Our target is the IrrE N-terminal-like domain-containing protein from the unclassified Microgenomates group.

Here is its sequence: MQNARRRAEKILRKYKISTAPINIMKIVKGERLCLVPWSFKGRLEEVYLGDCIGVKKDLPCCQRRELVAHALGHHFLGDGNHCYYATHNHLVLKKQERGAQYFAGFLLIPRALLRKNKKMRPAELADYFCVTEKFVKKRLRLEKALKS

And here is the 94-residue minibinder we start from: MSEEEEKLRELFAQYRLLMKEIYDSPDESERLFEILSRAIIRHFAKQAAEIFGGKIDKELIKKLLVESFSPKEFSEEDLESIIEKFFKELEKLQ

Folding the sequences together gives this model.
């Protein structure tokens, strides 16, 4: 968790990103990753392939941003050799998969910006960061675990 | 069954599923298909090579690719292309 947070903060500094909503495409382009929208028919919504991110076509903007941030977690924390996961099933996660999920949270909802807006309700934070309310609630649980 | 064979079977089950996903989407642009399929093939060729600590057993890889990519799911032409491109990517890693 702390490694994922420190890495996300380092990447935001590298790309000089300090305002919400986080410009995640600046990071994707800067890392020379190819983002490929694709009409995946099964349960697959995302693949990270080392130099390419495949993302399910026609997802709402907030959901797409969350998936791209998750793929960046695998990119920056080490490749872990994980191309698939069930997007609606969180029952079993490898250590690398959990790290990538933590990274996405700290990347899209940076701690510094969250603290500046700590009076906002989850729905207001979701609008502010351009993510789903579910994603905000997960991020708030991580903040409590940090004993901030 | 050897440890390498077991790992390769698991890897190629994932490879087959992903290639099936892109082949079943015929309305996508030819350019995006080429980009994504090439990335997938390169990724799985790298993973296959990493399973071996030393010399890569190309005969085992070919056997398991043919076995894993059922003819019912892919035309003979598509299967031949998938295998050929996989070995081209594998050879670049040596």
């Amino acid at each position: 968790m702390q490694n994922a947070r420190r890495r996300a903060e380092k990447i935001l500094r590298k790309y000089k990103i300090s305002t919400a909503p986080i410009n995640i495409m600046k990071i994707v382009k800067g890392e020379r990753l190819c983002l490929v929208p694709w009409s995946f028919k099964g349960r697959l919504e995302e693949v990270y392939l080392g130099d390419c991110i495949g993302v399910k076509k026609d997802l709402p903007c907030c959901q797409r941003r969350e998936l791209v941030a998750h793929a960046l977690g695998h990119h920056f924390l080490g490749d872990g050799n994980h191309c698939y996961y069930a997007t609606h099933n969180h029952l079993v996660l490898k250590k690398q998969e959990r790290g990538a999920q933590y990274f996405a949270g700290f990347l899209l909802i940076p701690r510094a910006l969250l603290r500046k807006n700590k009076k906002m309700r989850p729905a207001e934070l979701a609008d502010y960061f351009c993510v789903t309310e579910k994603f905000v609630k997960k991020r708030l649980r991580l903040e409590k675990a940090l004993k901030s | 069954m050897s440890e390498e064979e077991e790992k390769l079977r698991e890897l190629f089950a994932q490879y087959r599923l992903l290639m099936k996903e892109i082949y079943d989407s015929p309305d996508e642009s030819e350019r995006l298909f080429e980009i994504l399929s090439r990335a997938i093939i390169r990724h799985f060729a790298k993973q296959a090579a990493e399973i071996f600590g030393g010399k890569i057993d190309k005969e085992l890889i070919k056997k398991l690719l043919v076995e894993s990519f059922s003819p019912k799911e892919f035309s003979e032409e598509d299967l031949e292309s998938i295998i050929e491109k996989f070995f081209k990517e594998l050879e670049k890693l040596q």

All the structures are computed, and every change in binding is a prediction rather than a measurement.

We begin with the binder mutant p.Ile22Val/p.Asp24Ala/p.His43Met, and the modelled interface improves. Valine rests on target Trp38, as isoleucine does. Asp24 only grazes target Lys41, whereas Ala24 hydrogen-bonds to it through the binder's backbone. Methionine keeps histidine's contact with target Leu49 and exchanges target Cys83 for Asn81 and His82, perhaps because a flexible, nonpolar chain fits these loops more easily. Elsewhere, binder Gln14 gains a hydrogen bond to target Tyr85, while binder Gln47 loses one to target Asn81. We cannot credit any single mutation. All three go forward into the parent, our name for the best design so far.

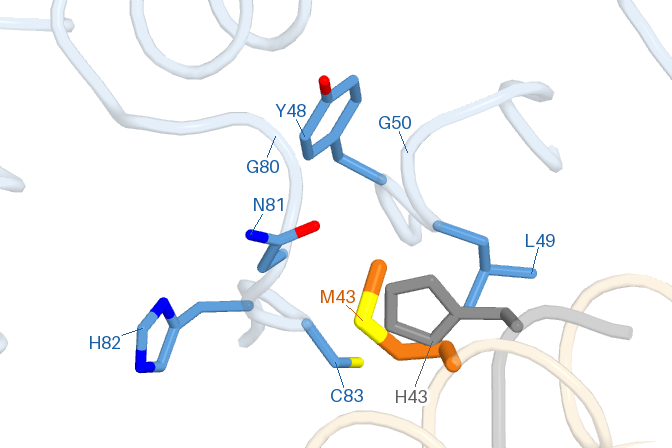
Here is p.His43Met near target Leu49, Asn81, His82 and Cys83, with the old side chain gray, the new one orange and the target's residues blue. Here and below, any dashes link polar atoms that lie close in one sampled model; the text goes by what most predictions agree on, which may be fewer bonds.

Next, p.Leu18Lys/p.Ala39Val is predicted to diminish binding sharply. The mutant cannot be placed reliably on the target, so we reason from the parent, where Leu18 lies against target Val47 and Tyr85, and Ala39 against target Leu49. Lysine may bury a charge in a nonpolar patch, and valine may crowd a close fit.

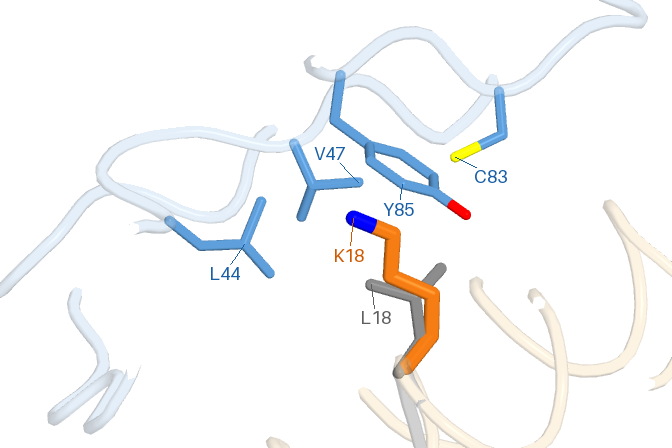
We see p.Leu18Lys laid onto the parent's pose, beside target Leu44, Val47 and Tyr85.

With p.Gln14Thr/p.Met43Asn/p.Pro71Leu, predicted binding is essentially unchanged. Thr14 still touches target Tyr85, but without glutamine's hydrogen bond. Asn43 holds on to target Leu49 and trades target Asn81 and His82 for Cys83. Binder position 71 has no lasting contact in either form, and binder Leu18 exchanges target Tyr85 for Leu44. These changes may be minor or may cancel out, and we keep the parent.

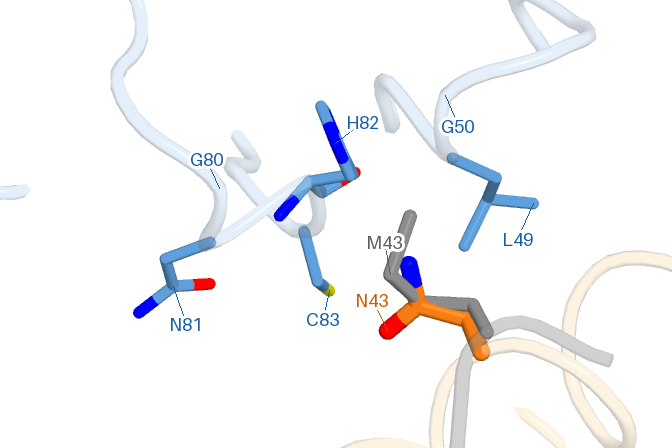
This is p.Met43Asn among target Leu49, Asn81, His82 and Cys83.

In p.Glu28Gln/p.Leu36Ile/p.Met43Phe, the modelled interface deteriorates. Neutral Gln28 gives up glutamate's salt bridge to target Lys57 and its hydrogen bond to the backbone of target Ser39. Ile36 retains target Val36 and Trp38, while Phe43 swaps target Asn81 for Cys83. Binder Leu32 and Ile35 also lose their hold on target Val36 and Cys34, and binder Gln14 loses its hydrogen bond. Either the missing charge or the altered packing could be responsible.

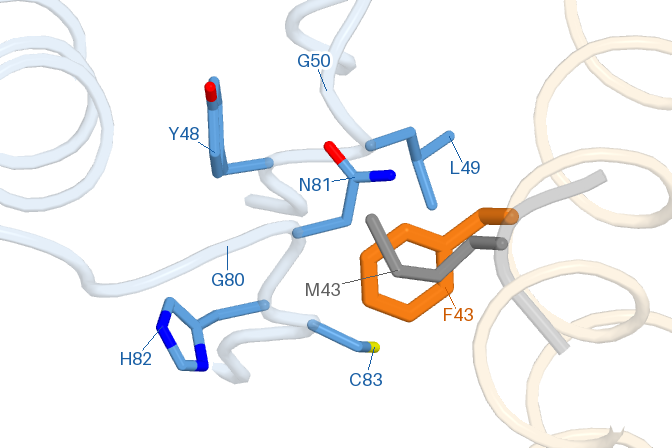
Target Leu49, Asn81, His82 and Cys83 surround p.Met43Phe.

Now take p.Ala39Lys on its own, which is predicted to diminish binding greatly. Locally it looks attractive: lysine keeps alanine's contact with target Leu49, reaches target Cys52 and forms a salt bridge with target Asp51. But binder Leu32 and Ile35 again come away from target Val36 and Cys34, and the hydrogen bond from binder Gln14 disappears. A plausible reading is that a long side chain here pushes the second helix out of position, at a cost the salt bridge cannot repay.

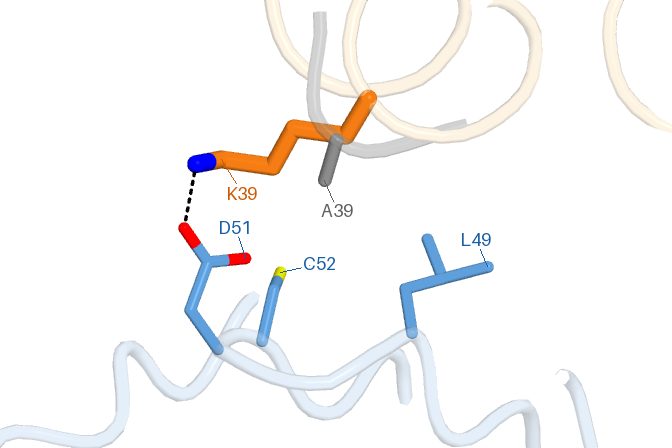
Here p.Ala39Lys appears with target Leu49, Asp51 and Cys52.

The mutant p.Leu17Tyr is predicted to boost binding. Leucine at this spot on the first helix has no persistent partner, but tyrosine lies against target Tyr85 and Thr87. Its longer, aromatic side chain presumably covers surface that leucine cannot reach, which seems to outweigh the lost hydrogen bond between binder Gln14 and target Tyr85. This time we can credit one mutation, and Tyr17 joins the parent.

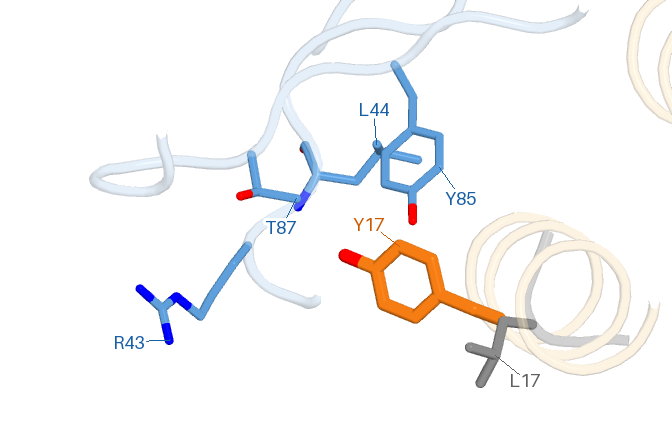
This view shows p.Leu17Tyr with target Arg43, Leu44, Tyr85 and Thr87.

When we turn to p.Glu21Met/p.Ser25Gln, the modelled interface deteriorates. In the parent, Glu21 hydrogen-bonds to the target backbone at Lys41 and Gly42, and Ser25 does so at Ser39. Both replacements lean on this loop, but those bonds are gone, and binder Tyr17 slips off target Thr87. Met21 does gain a backbone hydrogen bond to target Trp38. Even so, the loop appears to prefer well-placed polar partners to extra bulk.

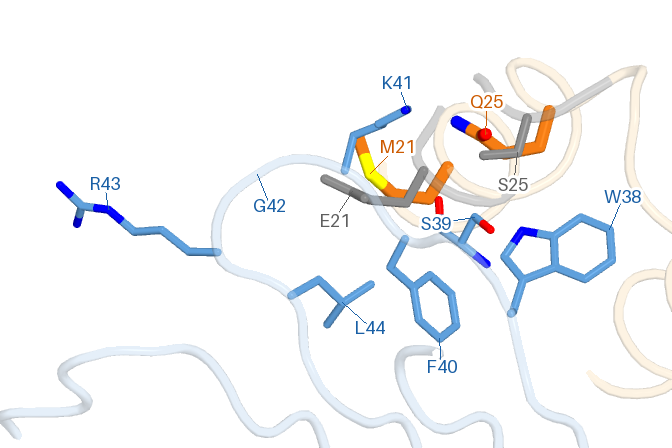
We see p.Glu21Met/p.Ser25Gln along the target stretch from Trp38 to Leu44.

For p.Leu18Tyr/p.Glu28Tyr/p.Leu36Phe, predicted binding falls steeply, and no dependable arrangement of the complex emerges. The parent's Leu18 sits against target Leu44, Val47 and Tyr85, its Leu36 against target Val36, Trp38 and Phe40, and its Glu28 pairs with target Lys57. Aromatic rings may overfill these sites, and Tyr28 also removes a charge.

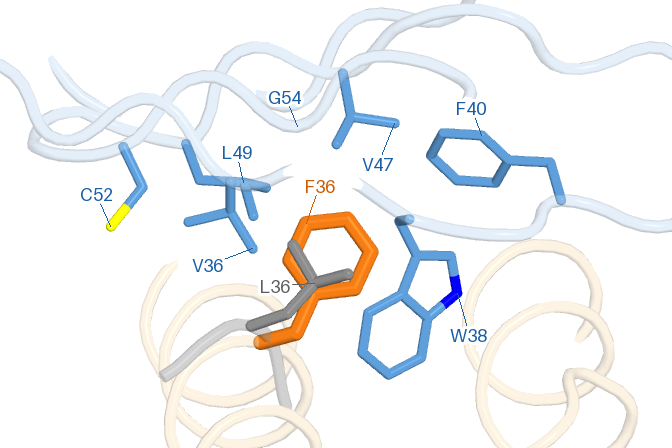
Here is p.Leu36Phe facing target Val36, Trp38, Phe40 and Val47.

With p.Leu18Ile/p.Ser29Asp/p.Leu32Gly, the modelled interface improves. Ile18 keeps target Val47 and Tyr85 but lets go of Leu44. Asp29, like serine, only brushes target Trp38, and Gly32 surrenders most of leucine's contact with target Val36 and Trp38. These local contacts do not explain the gain. The binder may settle differently, since its Ile35 now meets target Val36 and its Gln47 hydrogen-bonds to the backbone of target Cys83, although its Tyr17, Glu28 and Leu36 lose some packing. This mutant becomes the parent.

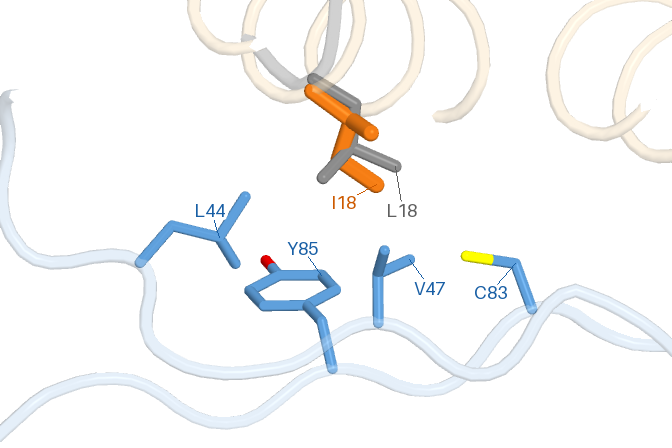
Target Leu44, Val47, Cys83 and Tyr85 frame p.Leu18Ile.

The pair p.Ile40Leu/p.Gln47Phe is predicted to diminish binding. Binder position 40 touches target Leu49 either way. Phe47 spreads over target Asn81, His82 and Cys83, but its ring cannot make glutamine's hydrogen bond to the Cys83 backbone. That loss may matter, as may the separation of binder Val22 from target Trp38 and of binder Met43 from target Asn81.

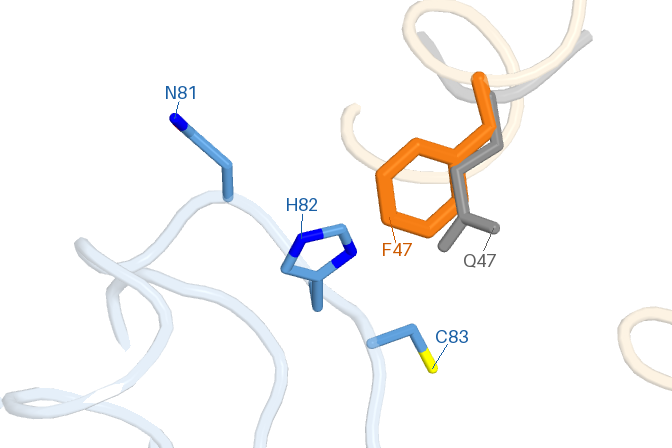
This is p.Gln47Phe beside target Asn81, His82 and Cys83.

In p.Glu28Leu/p.Arg42Pro/p.Phe44Val, the modelled interface deteriorates severely, leaving no trustworthy structure to inspect. In this parent Glu28 has no stable contact, Arg42 forms a salt bridge with target Asp51, and Phe44 touches target Cys83. Proline is a natural suspect, because it removes the charge and tends to break helices, but we do not see it alone.

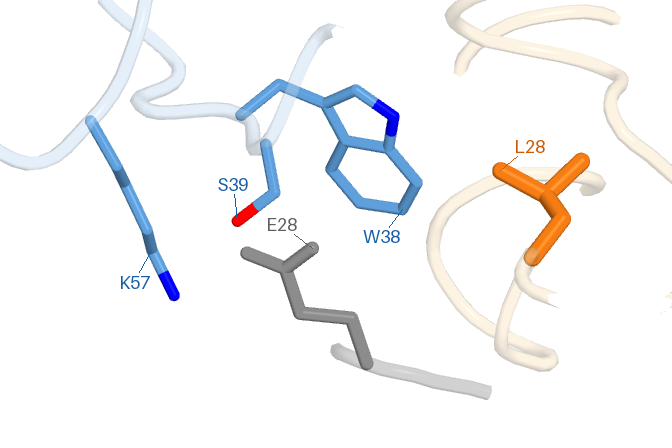
Here p.Glu28Leu is superimposed on the parent's pose, near target Trp38, Ser39 and Lys57.

The mutant p.Glu21Leu/p.Ser25Gln/p.Ala39Ile is predicted to diminish binding drastically, and its position on the target is uncertain. Leucine cannot reproduce the hydrogen bonds from Glu21 to target Lys41 and Gly42. Glutamine adds bulk where Ser25 meets target Trp38, as does isoleucine where Ala39 meets target Leu49. Crowding at binder position 39 would fit the valine and lysine mutants too.

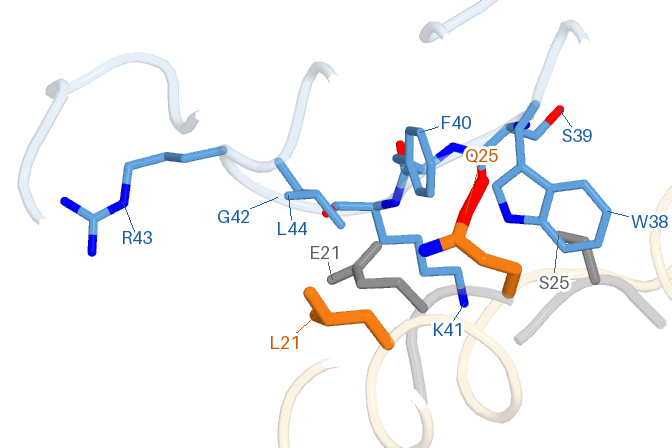
This view places p.Glu21Leu/p.Ser25Gln beside target Trp38, Ser39, Lys41 and Gly42.

Next comes p.Glu21Gln/p.Glu28Leu/p.Met43Phe, with a large drop in predicted binding. Again we have only the parent's contacts to trust. Gln21 removes the charge from the group that bonds to the backbone of target Lys41 and Gly42, and Leu28 removes another acid nearby. Phe43 puts a rigid ring where methionine fits between target Leu49 and the loop around His82. We cannot separate their effects.

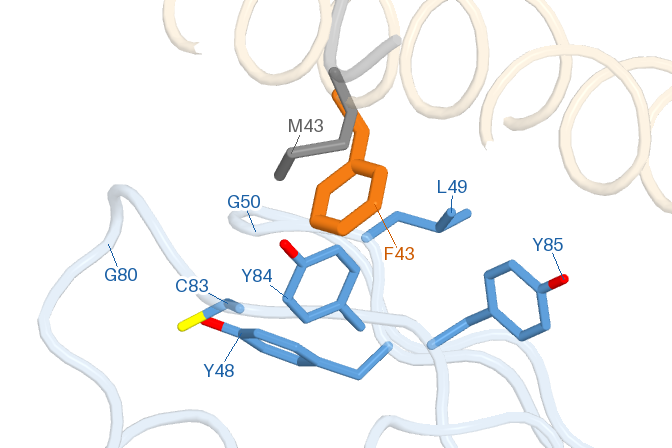
We see p.Met43Phe with target Leu49, Cys83, Tyr84 and Tyr85.

The pair p.Pro26Ala/p.Gln47Glu is predicted to boost binding. Ala26 just skims target Trp38, where proline has no regular contact. Glu47 does what glutamine does, touching target His82 and hydrogen-bonding to the backbone of target Cys83. The clearer changes lie elsewhere: binder Tyr15 replaces binder Phe44 on target Cys83, binder Glu21 closes onto target Gly42, and binder Glu28 forms a salt bridge with target Lys41. Removing proline may let the end of the first helix adjust, though that is an inference. Both mutations enter the parent.

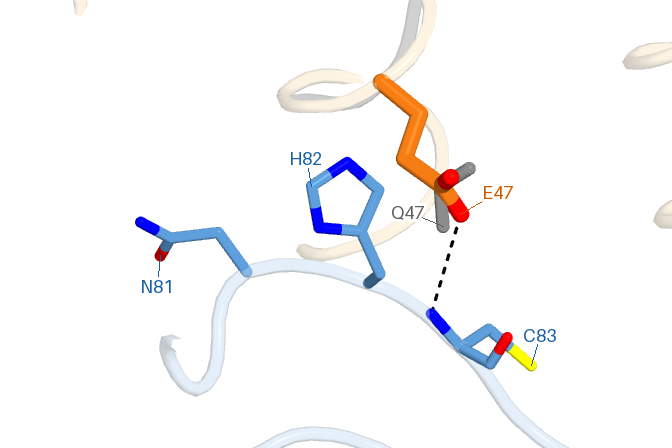
Here is p.Gln47Glu next to target Asn81, His82 and Cys83.

With p.Glu21Asp/p.Ser25Glu, the modelled interface deteriorates. Asp21 touches target Phe40 and Leu44 but misses the backbone of target Lys41 and Gly42. It has glutamate's charge on a shorter chain, so reach probably matters. Glu25 adds contact with target Lys41 while losing serine's hydrogen bond to target Ser39. Binder Glu28 also loses its salt bridge, and binder Val22 its backbone hydrogen bond to target Trp38.

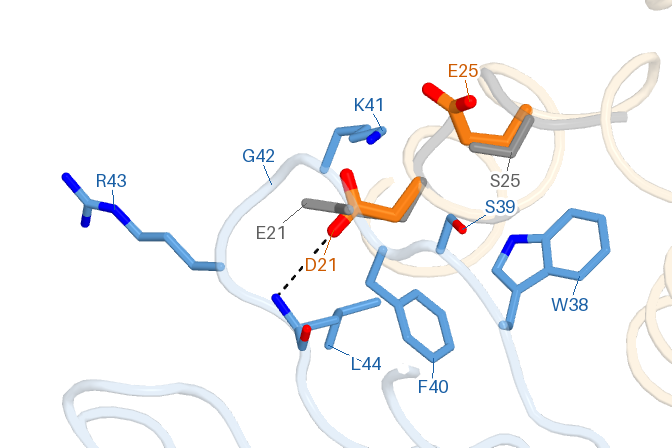
Target residues Trp38 through Leu44 accompany p.Glu21Asp/p.Ser25Glu.

For p.Tyr15Arg/p.Ala26Val, predicted binding diminishes. The mutated sites tell us little, since Arg15 still touches target Cys83 and Val26 still only skims target Trp38. However, binder Glu50 now sits close to target Asp79, and repulsion between these acids may contribute.

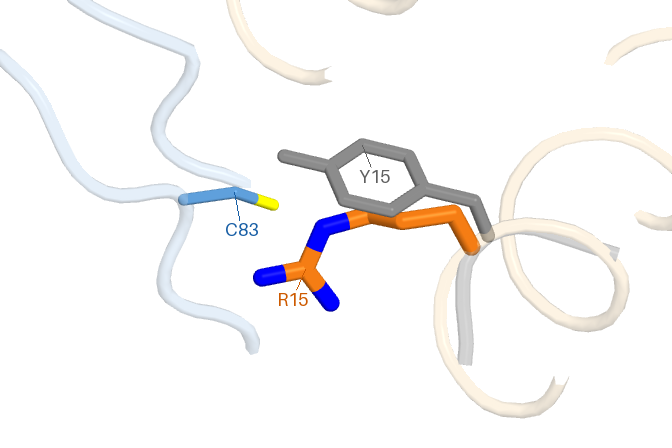
This is p.Tyr15Arg beside target Cys83.

In p.Ile18Trp/p.Glu28Ser/p.Arg42Asn, the modelled interface deteriorates greatly. Trp18 keeps target Val47 but leaves target Tyr85 for Leu49 and Tyr84. Ser28 loses the hydrogen bond to target Ser39 and the salt bridge to target Lys41, while Asn42 loses the salt bridge to target Asp51. Binder Tyr15 also comes off target Cys83. The large ring may displace the first helix just as the charged anchors are removed.

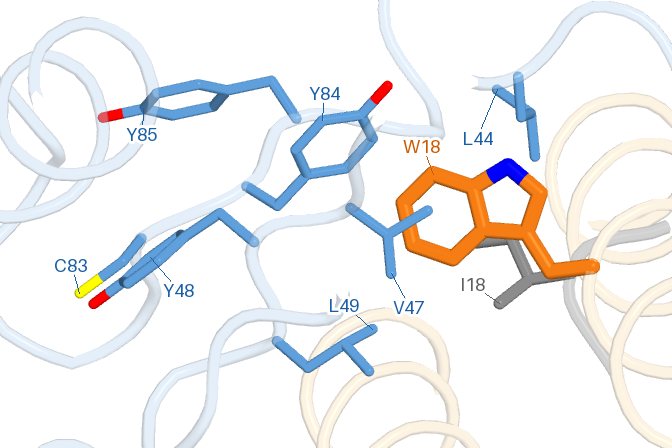
We see p.Ile18Trp among target Val47, Leu49, Tyr84 and Tyr85.

The best design overall is therefore p.Leu17Tyr/p.Leu18Ile/p.Ile22Val/p.Asp24Ala/p.Pro26Ala/p.Ser29Asp/p.Leu32Gly/p.His43Met/p.Gln47Glu. Its interface is modelled with confidence, and it is predicted to bind far better than the starting design.

Here is its sequence: MSEEEEKLRELFAQYRYIMKEVYASADEDERGFEILSRAIIRMFAKEAAEIFGGKIDKELIKKLLVESFSPKEFSEEDLESIIEKFFKELEKLQ

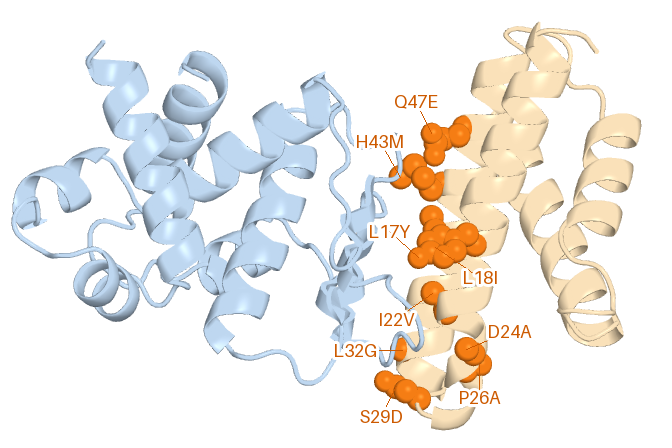
The whole final complex has the target in pale blue and the binder in pale orange, with side chains that differ from the start as orange spheres.

So what does this target want? The predictions favor a nonpolar center of moderately sized side chains. Binder Val22, Ile35 and Leu36, together with Phe33, cover the target strand bearing Val36 and Trp38. Binder Ile18 meets target Val47 and Tyr85, and binder Ala39 and Ile40 meet target Leu49. The one gain we can assign to a single mutation is tyrosine at binder position 17, against target Tyr85.

Around that center, the predictions favor polar groups of suitable length: binder Glu21 and a small Ser25 for the target backbone from Ser39 to Gly42, an acid at binder position 28 for a nearby target lysine, and binder Arg42 for target Asp51. Along target Asn81 to Cys83, they favor a flexible binder Met43, though asparagine appears tolerable, and a hydrogen-bonding glutamate or glutamine at binder position 47.

They argue against enlarging binder Ala39, putting a charge or a large ring at position 18, shortening or neutralizing Glu21, placing phenylalanine at 43 or 47, and introducing proline into the second helix. Most of those warnings come from combined mutations, so the firmest is the one against lysine at binder position 39, where even a new salt bridge comes with much weaker predicted binding.